Q: The target is a DUF6314 domain-containing protein from Paracoccaceae, possibly just one domain of it: MGLTTQARFGGVWQTRREITDYAGGPSGRFQGLARITGVGEDMRYAEQGRLTLGQASMTAARVYLWKPEGATQVAVFFEDGAPFHRFDWGRAECESEHLCGEDHYAVRYSFAAESWHAHWRVKGPKKDYAATTRYIRA

The starting design is a 68-residue minibinder: MKKVTAIIDGVEYPALLEPAPSYGDNTFLLHFKDKDGKPQTFPVAKDDDGNYYIHFFEGMKAPIDIKE

The predicted pose of the binder on its target:
């Protein structure tokens, strides 16, 4: 079936993230919602919820710009327009990476009918963590 | 370094705010001890309106109050 990226991902996703820190900082979790909406021919990813790091809990948010490319590819940008990474939802699993100075960001996506996951592994001189996010259509 | 009070989740922490321009404009490191006495360092940025926020994983942000 030839779903568009907006048809596949548009809407509201229950979002849960587990964060494991290996660099001596706090590990954590996030729980909230991600809203993915159309903006012309592009898309906006916006999440908001509660982040807990160690004993501290706070409201946190994150925004990306998603630019569909071709049938199943998506280019992801930070909110300020800086490039981040690309992914391909046409396969059940997809790997991507991003280099930011000396920091290496690797991600694996998994896509299912009513859910999807992103597993990040990030390593650099001052960063060493993993973050696993599960999205379930709300 | 500047001695400040950081308010995180409604709790006041004595903290040190260290300029960290190598991470970006208006960027700092916030040093404090958590409730268990363990040292913590969070990267903090100040936006154009003078509001502070903590930067987290893959661009996640959390607003924070800092008092001098």
């Amino acid at each position: 079936m030839g779903l568009t990226t907006q048809a596949r991902f548009g809407g509201v996703w229950q979002t849960r993230r587990e964060i494991t820190d290996y660099a001596g900082g706090p590990s954590g979790r996030f729980q909230g919602l991600a809203r993915i909406t159309g903006v012309g021919e592009d898309m906006r990813y916006a999440e908001q919820g509660r982040l807990t790091l160690g004993q501290a809990s706070m409201t946190a948010a994150r925004v990306y710009l998603w630019k569909p490319e071709g049938a199943t590819q998506v280019a992801v940008f930070f909110e300020d327009g800086a490039p981040f990474h690309r992914f391909d939802w046409g396969r059940a699993e997809c790997e991507s990476e991003h280099l930011c100075g000396e920091d290496h960001y690797a991600v694996r996506y998994s896509f299912a009918a009513e859910s999807w996951h992103a597993h990040w592994r990030v390593k650099g001189p001052k960063k060493d963590y993993a973050a696993t996010t599960r999205y379930i259509r709300a | 370094m500047k001695k400040v009070t950081a308010i995180i989740d409604g709790v006041e922490y004595p903290a040190l705010l260290e300029p960290a321009p190598s991470y970006g404009d208006n960027t700092f490191l916030l040093h404090f001890k958590d409730k268990d006495g363990k040292p913590q360092t969070f990267p903090v940025a100040k936006d154009d309106d003078g509001n502070y926020y903590i930067h987290f994983f893959e661009g996640m942000k959390a607003p924070i109050d800092i008092k001098e």

Where do they meet?

A: Mostly along the target's strands. Binder F56, F57 and M60 cover a hydrophobic patch that includes target I19, F30, L51, L53 and M58. Binder K61 pairs backbones with target A61, and binder D9 forms a salt bridge with target R50. Every structure here, and every gain, loss or lack of change, is computed rather than measured.

Q: What happens with E to L at position 58 and P to K at position 63 of the binder?

A: E58 forms a salt bridge with target R62 amid several aromatic residues, while P63 grazes target T59. The pair is predicted to strengthen binding, and this mutant becomes the parent sequence. L58 lies against target Y105 and W120, with backbone hydrogen bonds to target R62 and Y64; K63 makes no lasting contact. Leucine may suit these aromatic surroundings better than a charge, though neither substitution is isolated.

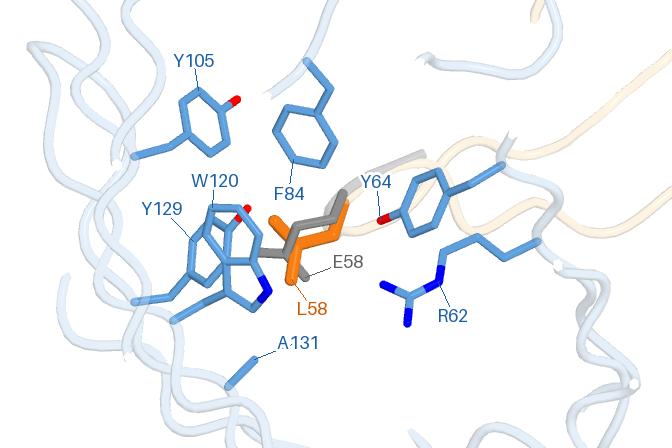
E to L at position 58, old side chain gray and new orange, with target residues including R62, Y105 and W120 in blue. Here and below, any dashes link polar atoms that lie close in one sampled model; some don't hold up in repeat predictions, and the text doesn't count them.

Q: And F to L at position 56?

A: F56 rests on target L51, L53 and M58. Predicted affinity is about the same, so the parent sequence stays. L56 keeps only target L51, while new contacts appear elsewhere, suggesting that the ring is dispensable.

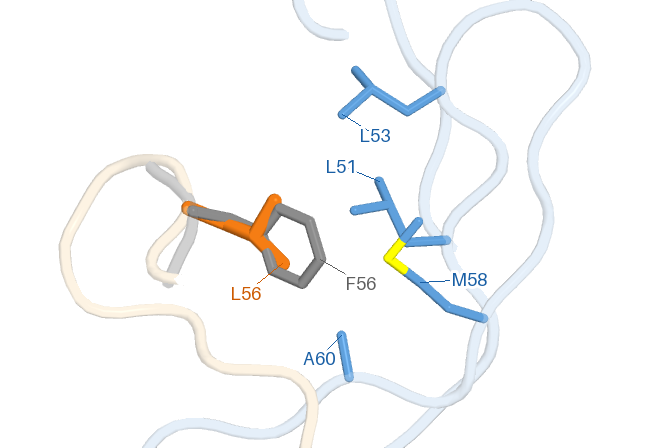
F to L at position 56, near target L51, L53 and M58.

Q: What about F to V at position 56 with G to I at position 59?

A: F56 covers those same three residues, and G59 brushes target A61 and R62. This mutant is predicted to weaken binding greatly and is dropped. V56 touches target L51 and L53, and I59 reaches target F78, but binder K61 loses a salt bridge with target E79. Replacing glycine with a branched residue may strain the backbone, or valine may be too short.

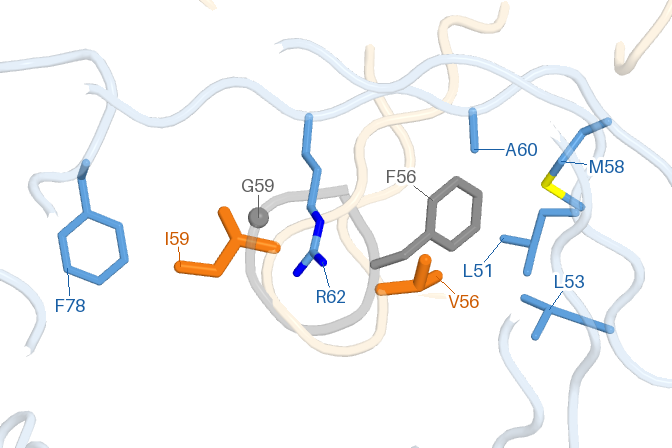
F to V at position 56 and G to I at position 59, with target L51, L53, R62 and F78.

Q: How about L to F at position 58 with A to W at position 62?

A: L58 sits against target Y105 and W120, and binder A62 against target M58. Predicted affinity is far lower, so neither substitution is kept. The binder cannot be placed reliably, leaving no contacts to interpret. Crowding by the larger side chains is only a guess.

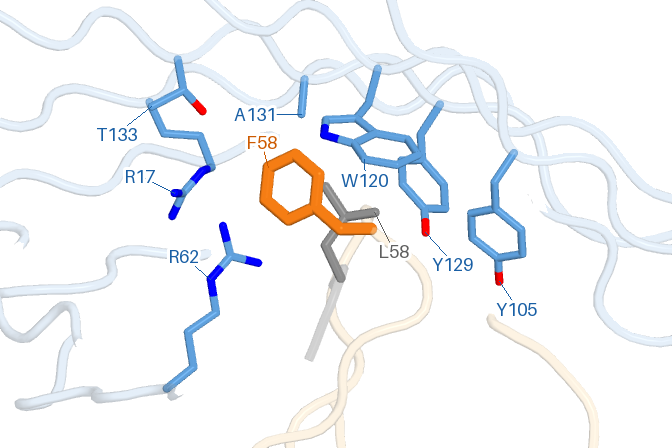
L to F at position 58, with target R62, Y105, W120 and Y129.

Q: What comes of D to Q at position 9 and F to I at position 57?

A: D9 pairs with target R50 and hydrogen-bonds to target T59, while F57 contacts target I19, L53 and Y129. Together the substitutions are predicted to weaken binding, and the parent sequence stands. Q9 touches only target S57, and I57 loses target L53. Either the missing charge or the smaller hydrophobic surface could be responsible.

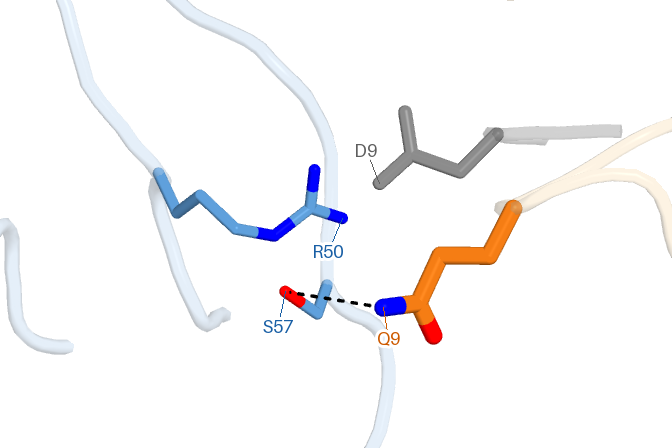
D to Q at position 9, with the old binder laid onto the new pose beside target R50 and S57.

Q: And S to D at position 22?

A: S22 is a loop residue with no stable target contact. Predicted binding is essentially unchanged, and the substitution is left out. Aspartate makes no stable contact either, so its charge probably has little to act on.

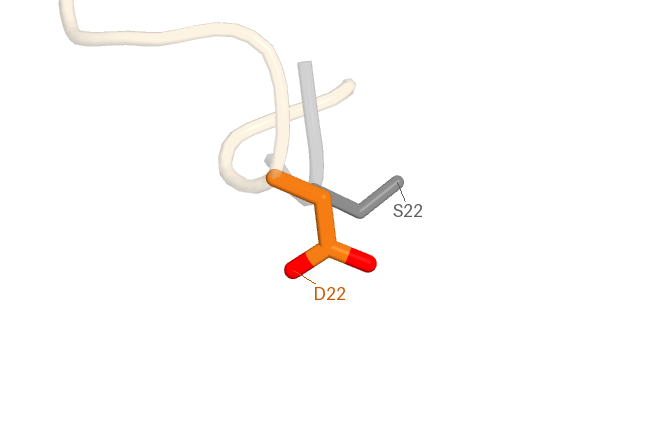
S to D at position 22, with no target residue close enough to draw.

Q: What does Q to L at position 40 do?

A: In the parent sequence, Q40, on the fourth strand, only skims target A56. Predicted affinity is higher, and L40 joins the parent sequence. It settles against target P26, whose nonpolar ring plausibly suits leucine better than an amide. Binder D34 also gains a hydrogen bond to the backbone of target Q55, which may contribute.

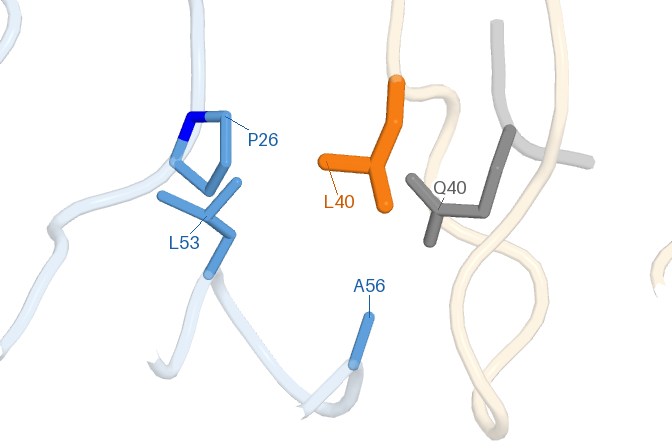
Q to L at position 40, near target P26, L53 and A56.

Q: What about L to D at position 58 with M to V at position 60?

A: L58 now contacts target Y105, W120 and Y129, and M60 spans target R17, F30, L51 and R62. Predicted affinity falls sharply, and the mutant is discarded. D58 forms a salt bridge with target R62 but loses the aromatic packing, while V60 reaches only that arginine. The new charge pair apparently cannot make up for the packing lost at both positions.

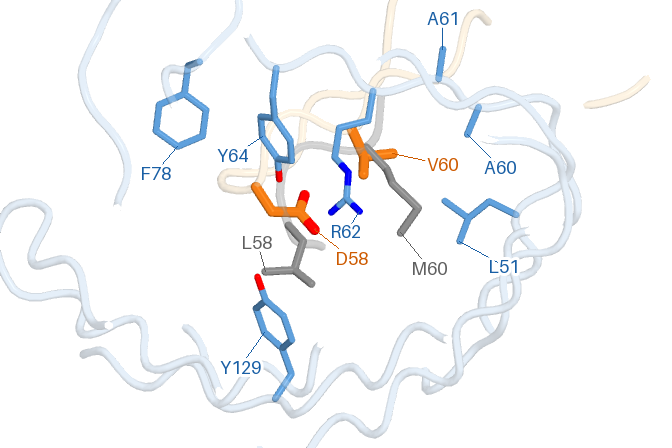
L to D at position 58 and M to V at position 60, with target L51, R62, Y64 and Y129.

Q: And F to H at position 42?

A: F42, on the fourth strand, leans on target L53. There is little difference in predicted affinity, so phenylalanine stays. Histidine touches the same leucine, suggesting that this contact tolerates a more polar ring.

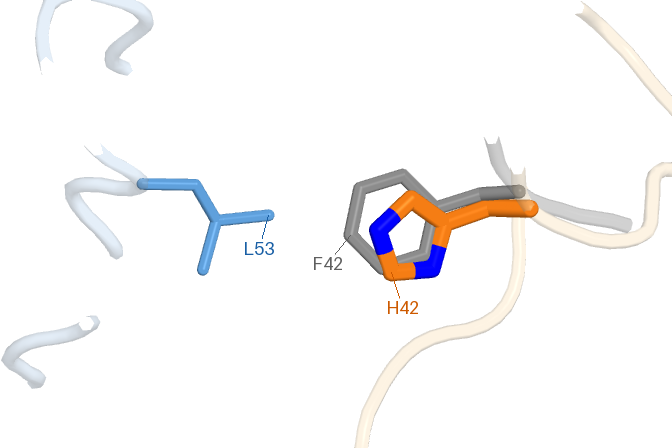
F to H at position 42, beside target L53.

Q: How do M to W at position 60 and K to I at position 61 fare?

A: M60 lies among target R17, F30, L51 and R62; K61 pairs backbones with target A61 and forms the salt bridge to target E79. Binding is predicted to be much weaker, so both are rejected. W60 adds target I19, and I61 keeps the backbone pairing, but that salt bridge goes, as does binder D9's bond to the backbone of target T59. Tryptophan's bulk may shift the binder, or the lost charge may matter.

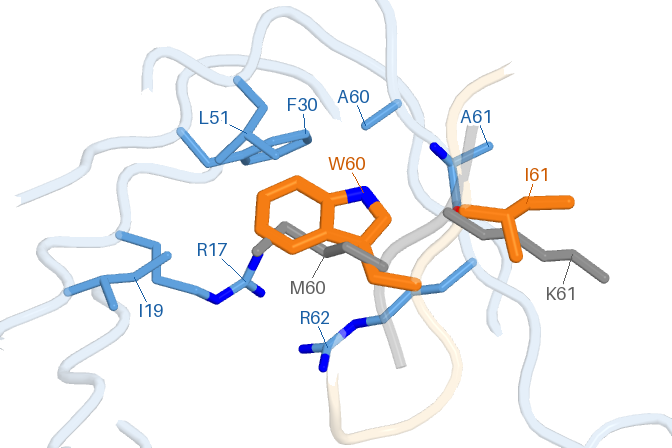
M to W at position 60 and K to I at position 61, with target I19, F30, L51 and A61.

Q: And M to Y at position 60 with K to Y at position 61?

A: M60 again starts on the hydrophobic patch, with K61 engaging target A61 and E79. This pair is also predicted to weaken binding greatly and is set aside. Y60 hydrogen-bonds to target R17 and E47, while Y61 retains the backbone pairing without the salt bridge. More contacts need not mean a better fit: burying a hydroxyl, adding bulk or removing lysine could each carry a cost.

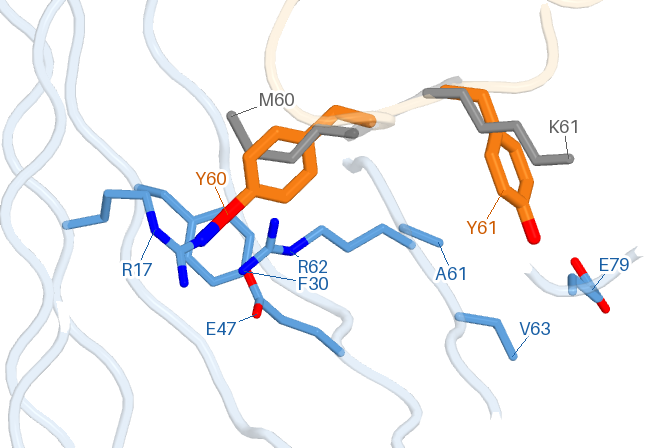
M to Y at position 60 and K to Y at position 61, with target R17, E47, A61 and E79.

Q: What about D to N at position 36 with F to L at position 56?

A: D36, in a loop, touches target Q55, and F56 covers target L51, L53 and M58. The combination is predicted to strengthen binding and becomes the parent sequence. N36 still touches target Q55, and L56 keeps target L51 and M58. Binder M60 and A62 gain packing, although binder K61 loses its salt bridge. Since leucine alone was neutral earlier, asparagine or the changed background may matter, but the contacts do not settle it.

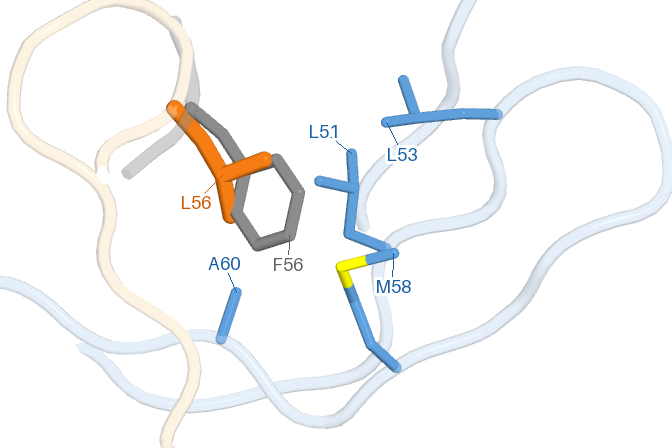
F to L at position 56, with target L51, L53, M58 and A60.

Q: And T to V at position 27 with Y to F at position 52?

A: Both are strand residues without a persistent target contact. Predicted affinity holds about level, and neither substitution is adopted. The replacements also stay off the target, so the lost hydroxyls probably matter little to the interface.

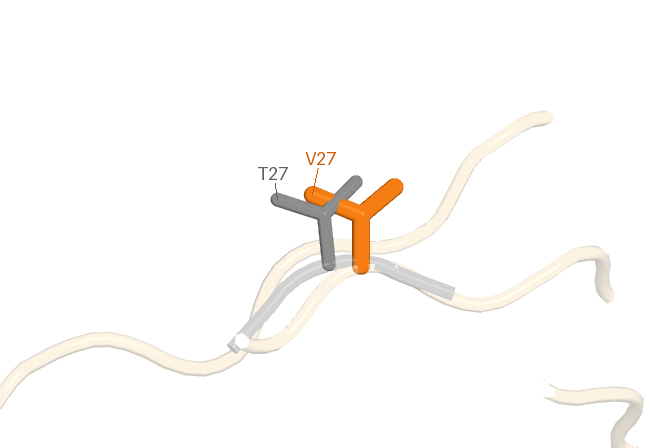
T to V at position 27, with no target residue near enough to show.

Q: What happens with T to V at position 41 and F to L at position 42?

A: T41 has no regular partner on the target, while F42 meets target L53. The predicted effect on binding is neutral, leaving the parent sequence in place. V41 finds no partner either, and L42 preserves the contact, apparently standing in for the ring.

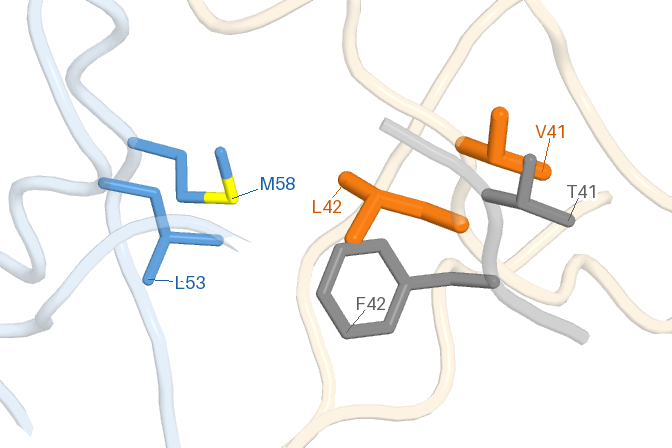
F to L at position 42 and T to V at position 41, near target L53 and M58.

Q: How about D to H at position 9?

A: D9 holds target R50 through a salt bridge and target T59 through hydrogen bonds, including to its backbone. Predicted affinity is far lower, so aspartate stays. H9 hydrogen-bonds to target R50, but the salt bridge and the bonds to target T59 vanish. This lone substitution suggests that a short carboxylate serves both partners, consistent with the earlier mutant carrying glutamine here.

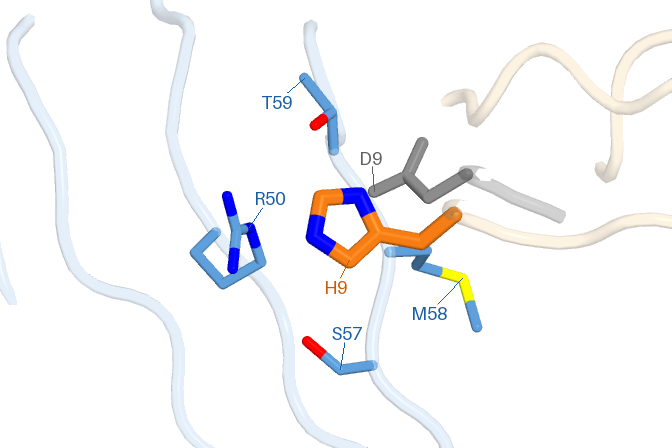
D to H at position 9, with target R50, S57, M58 and T59.

Q: What about F to L at position 42 by itself?

A: F42's one partner is target L53. Predicted binding hardly moves, and the parent sequence is retained. Leucine reaches the same residue, so aromatic character seems unnecessary here.

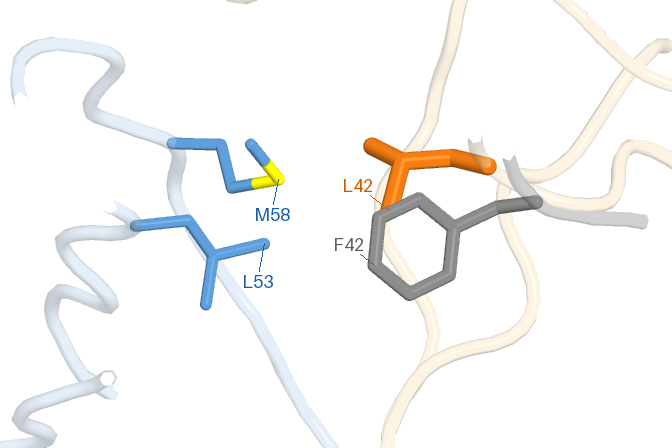
F to L at position 42, beside target L53 and M58.

Q: And F to L at position 42 with H to E at position 55?

A: F42 contacts target L53, whereas H55, on the fifth strand, has no firm contact. Predicted affinity is again similar, and neither is carried forward. L42 maintains the packing, and E55 appears to find no target partner for its charge.

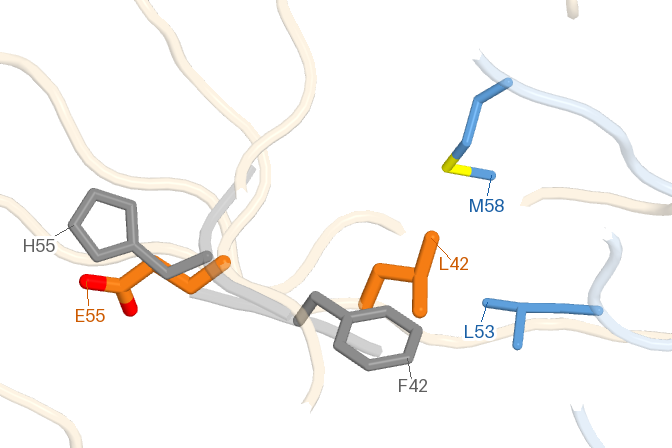
F to L at position 42 and H to E at position 55, with target L53 and M58.

Q: What of S to D at position 22 with F to L at position 42?

A: S22 does not consistently touch the target, and F42 rests on target L53. No appreciable change in binding is predicted, so the parent sequence remains. D22 stays unengaged and L42 keeps the contact, matching how each substitution behaves alone.

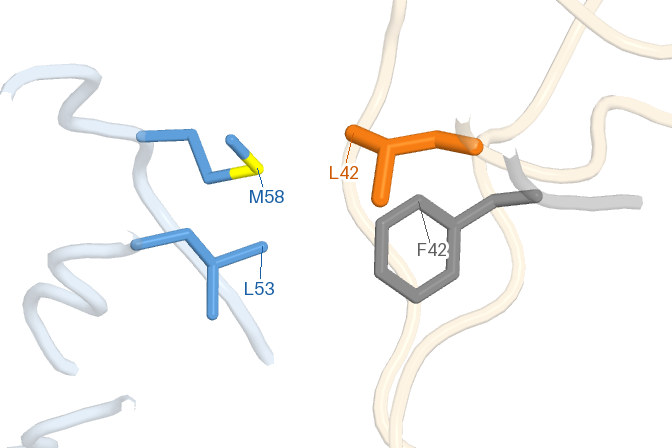
F to L at position 42, shown with target L53 and M58.

Q: Which design comes out best overall?

A: The one carrying D to N at position 36, Q to L at position 40, F to L at position 56, E to L at position 58 and P to K at position 63. Its predicted affinity is far higher than the starting design's, and its interface is modelled with confidence.

Its sequence is: MKKVTAIIDGVEYPALLEPAPSYGDNTFLLHFKDKNGKPLTFPVAKDDDGNYYIHLFLGMKAKIDIKE

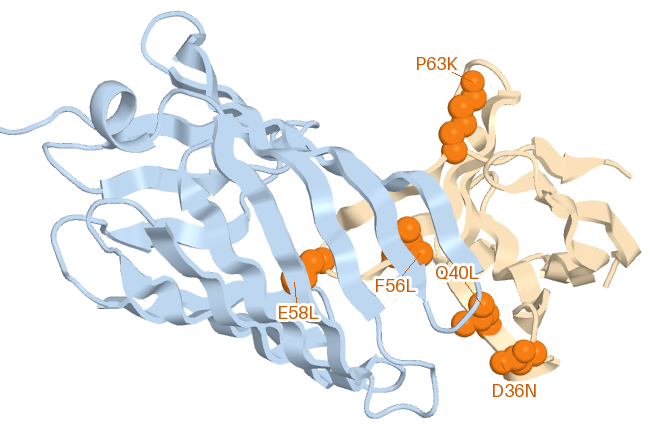
The whole final complex, with the target pale blue, the binder pale orange and side chains that differ from the start as orange spheres.

Q: So what does this target want from a binder?

A: The predictions favor a hydrophobic center with polar anchors. The center has leucine or phenylalanine at binder position 56 against target L51 and M58, phenylalanine at 57 against target I19, L53 and Y129, leucine at 58 beside target W120 and Y129, and flexible methionine at 60 across target F30 and L51. The anchors are aspartate at binder position 9, engaging target R50 and T59, and the backbone at binder position 61, pairing with target A61.

At the edge, they favor leucine at binder position 40 against target P26, while binder position 42 accepts phenylalanine, histidine or leucine. Mutants altered only away from the interface make little predicted difference.

They argue against giving up the carboxylate at binder position 9. They also disfavor acidic or aromatic residues at 58, isoleucine for glycine at 59, valine or large rings at 60, replacing lysine at 61, and tryptophan at 62, though these warnings rest on paired substitutions whose separate effects are unknown.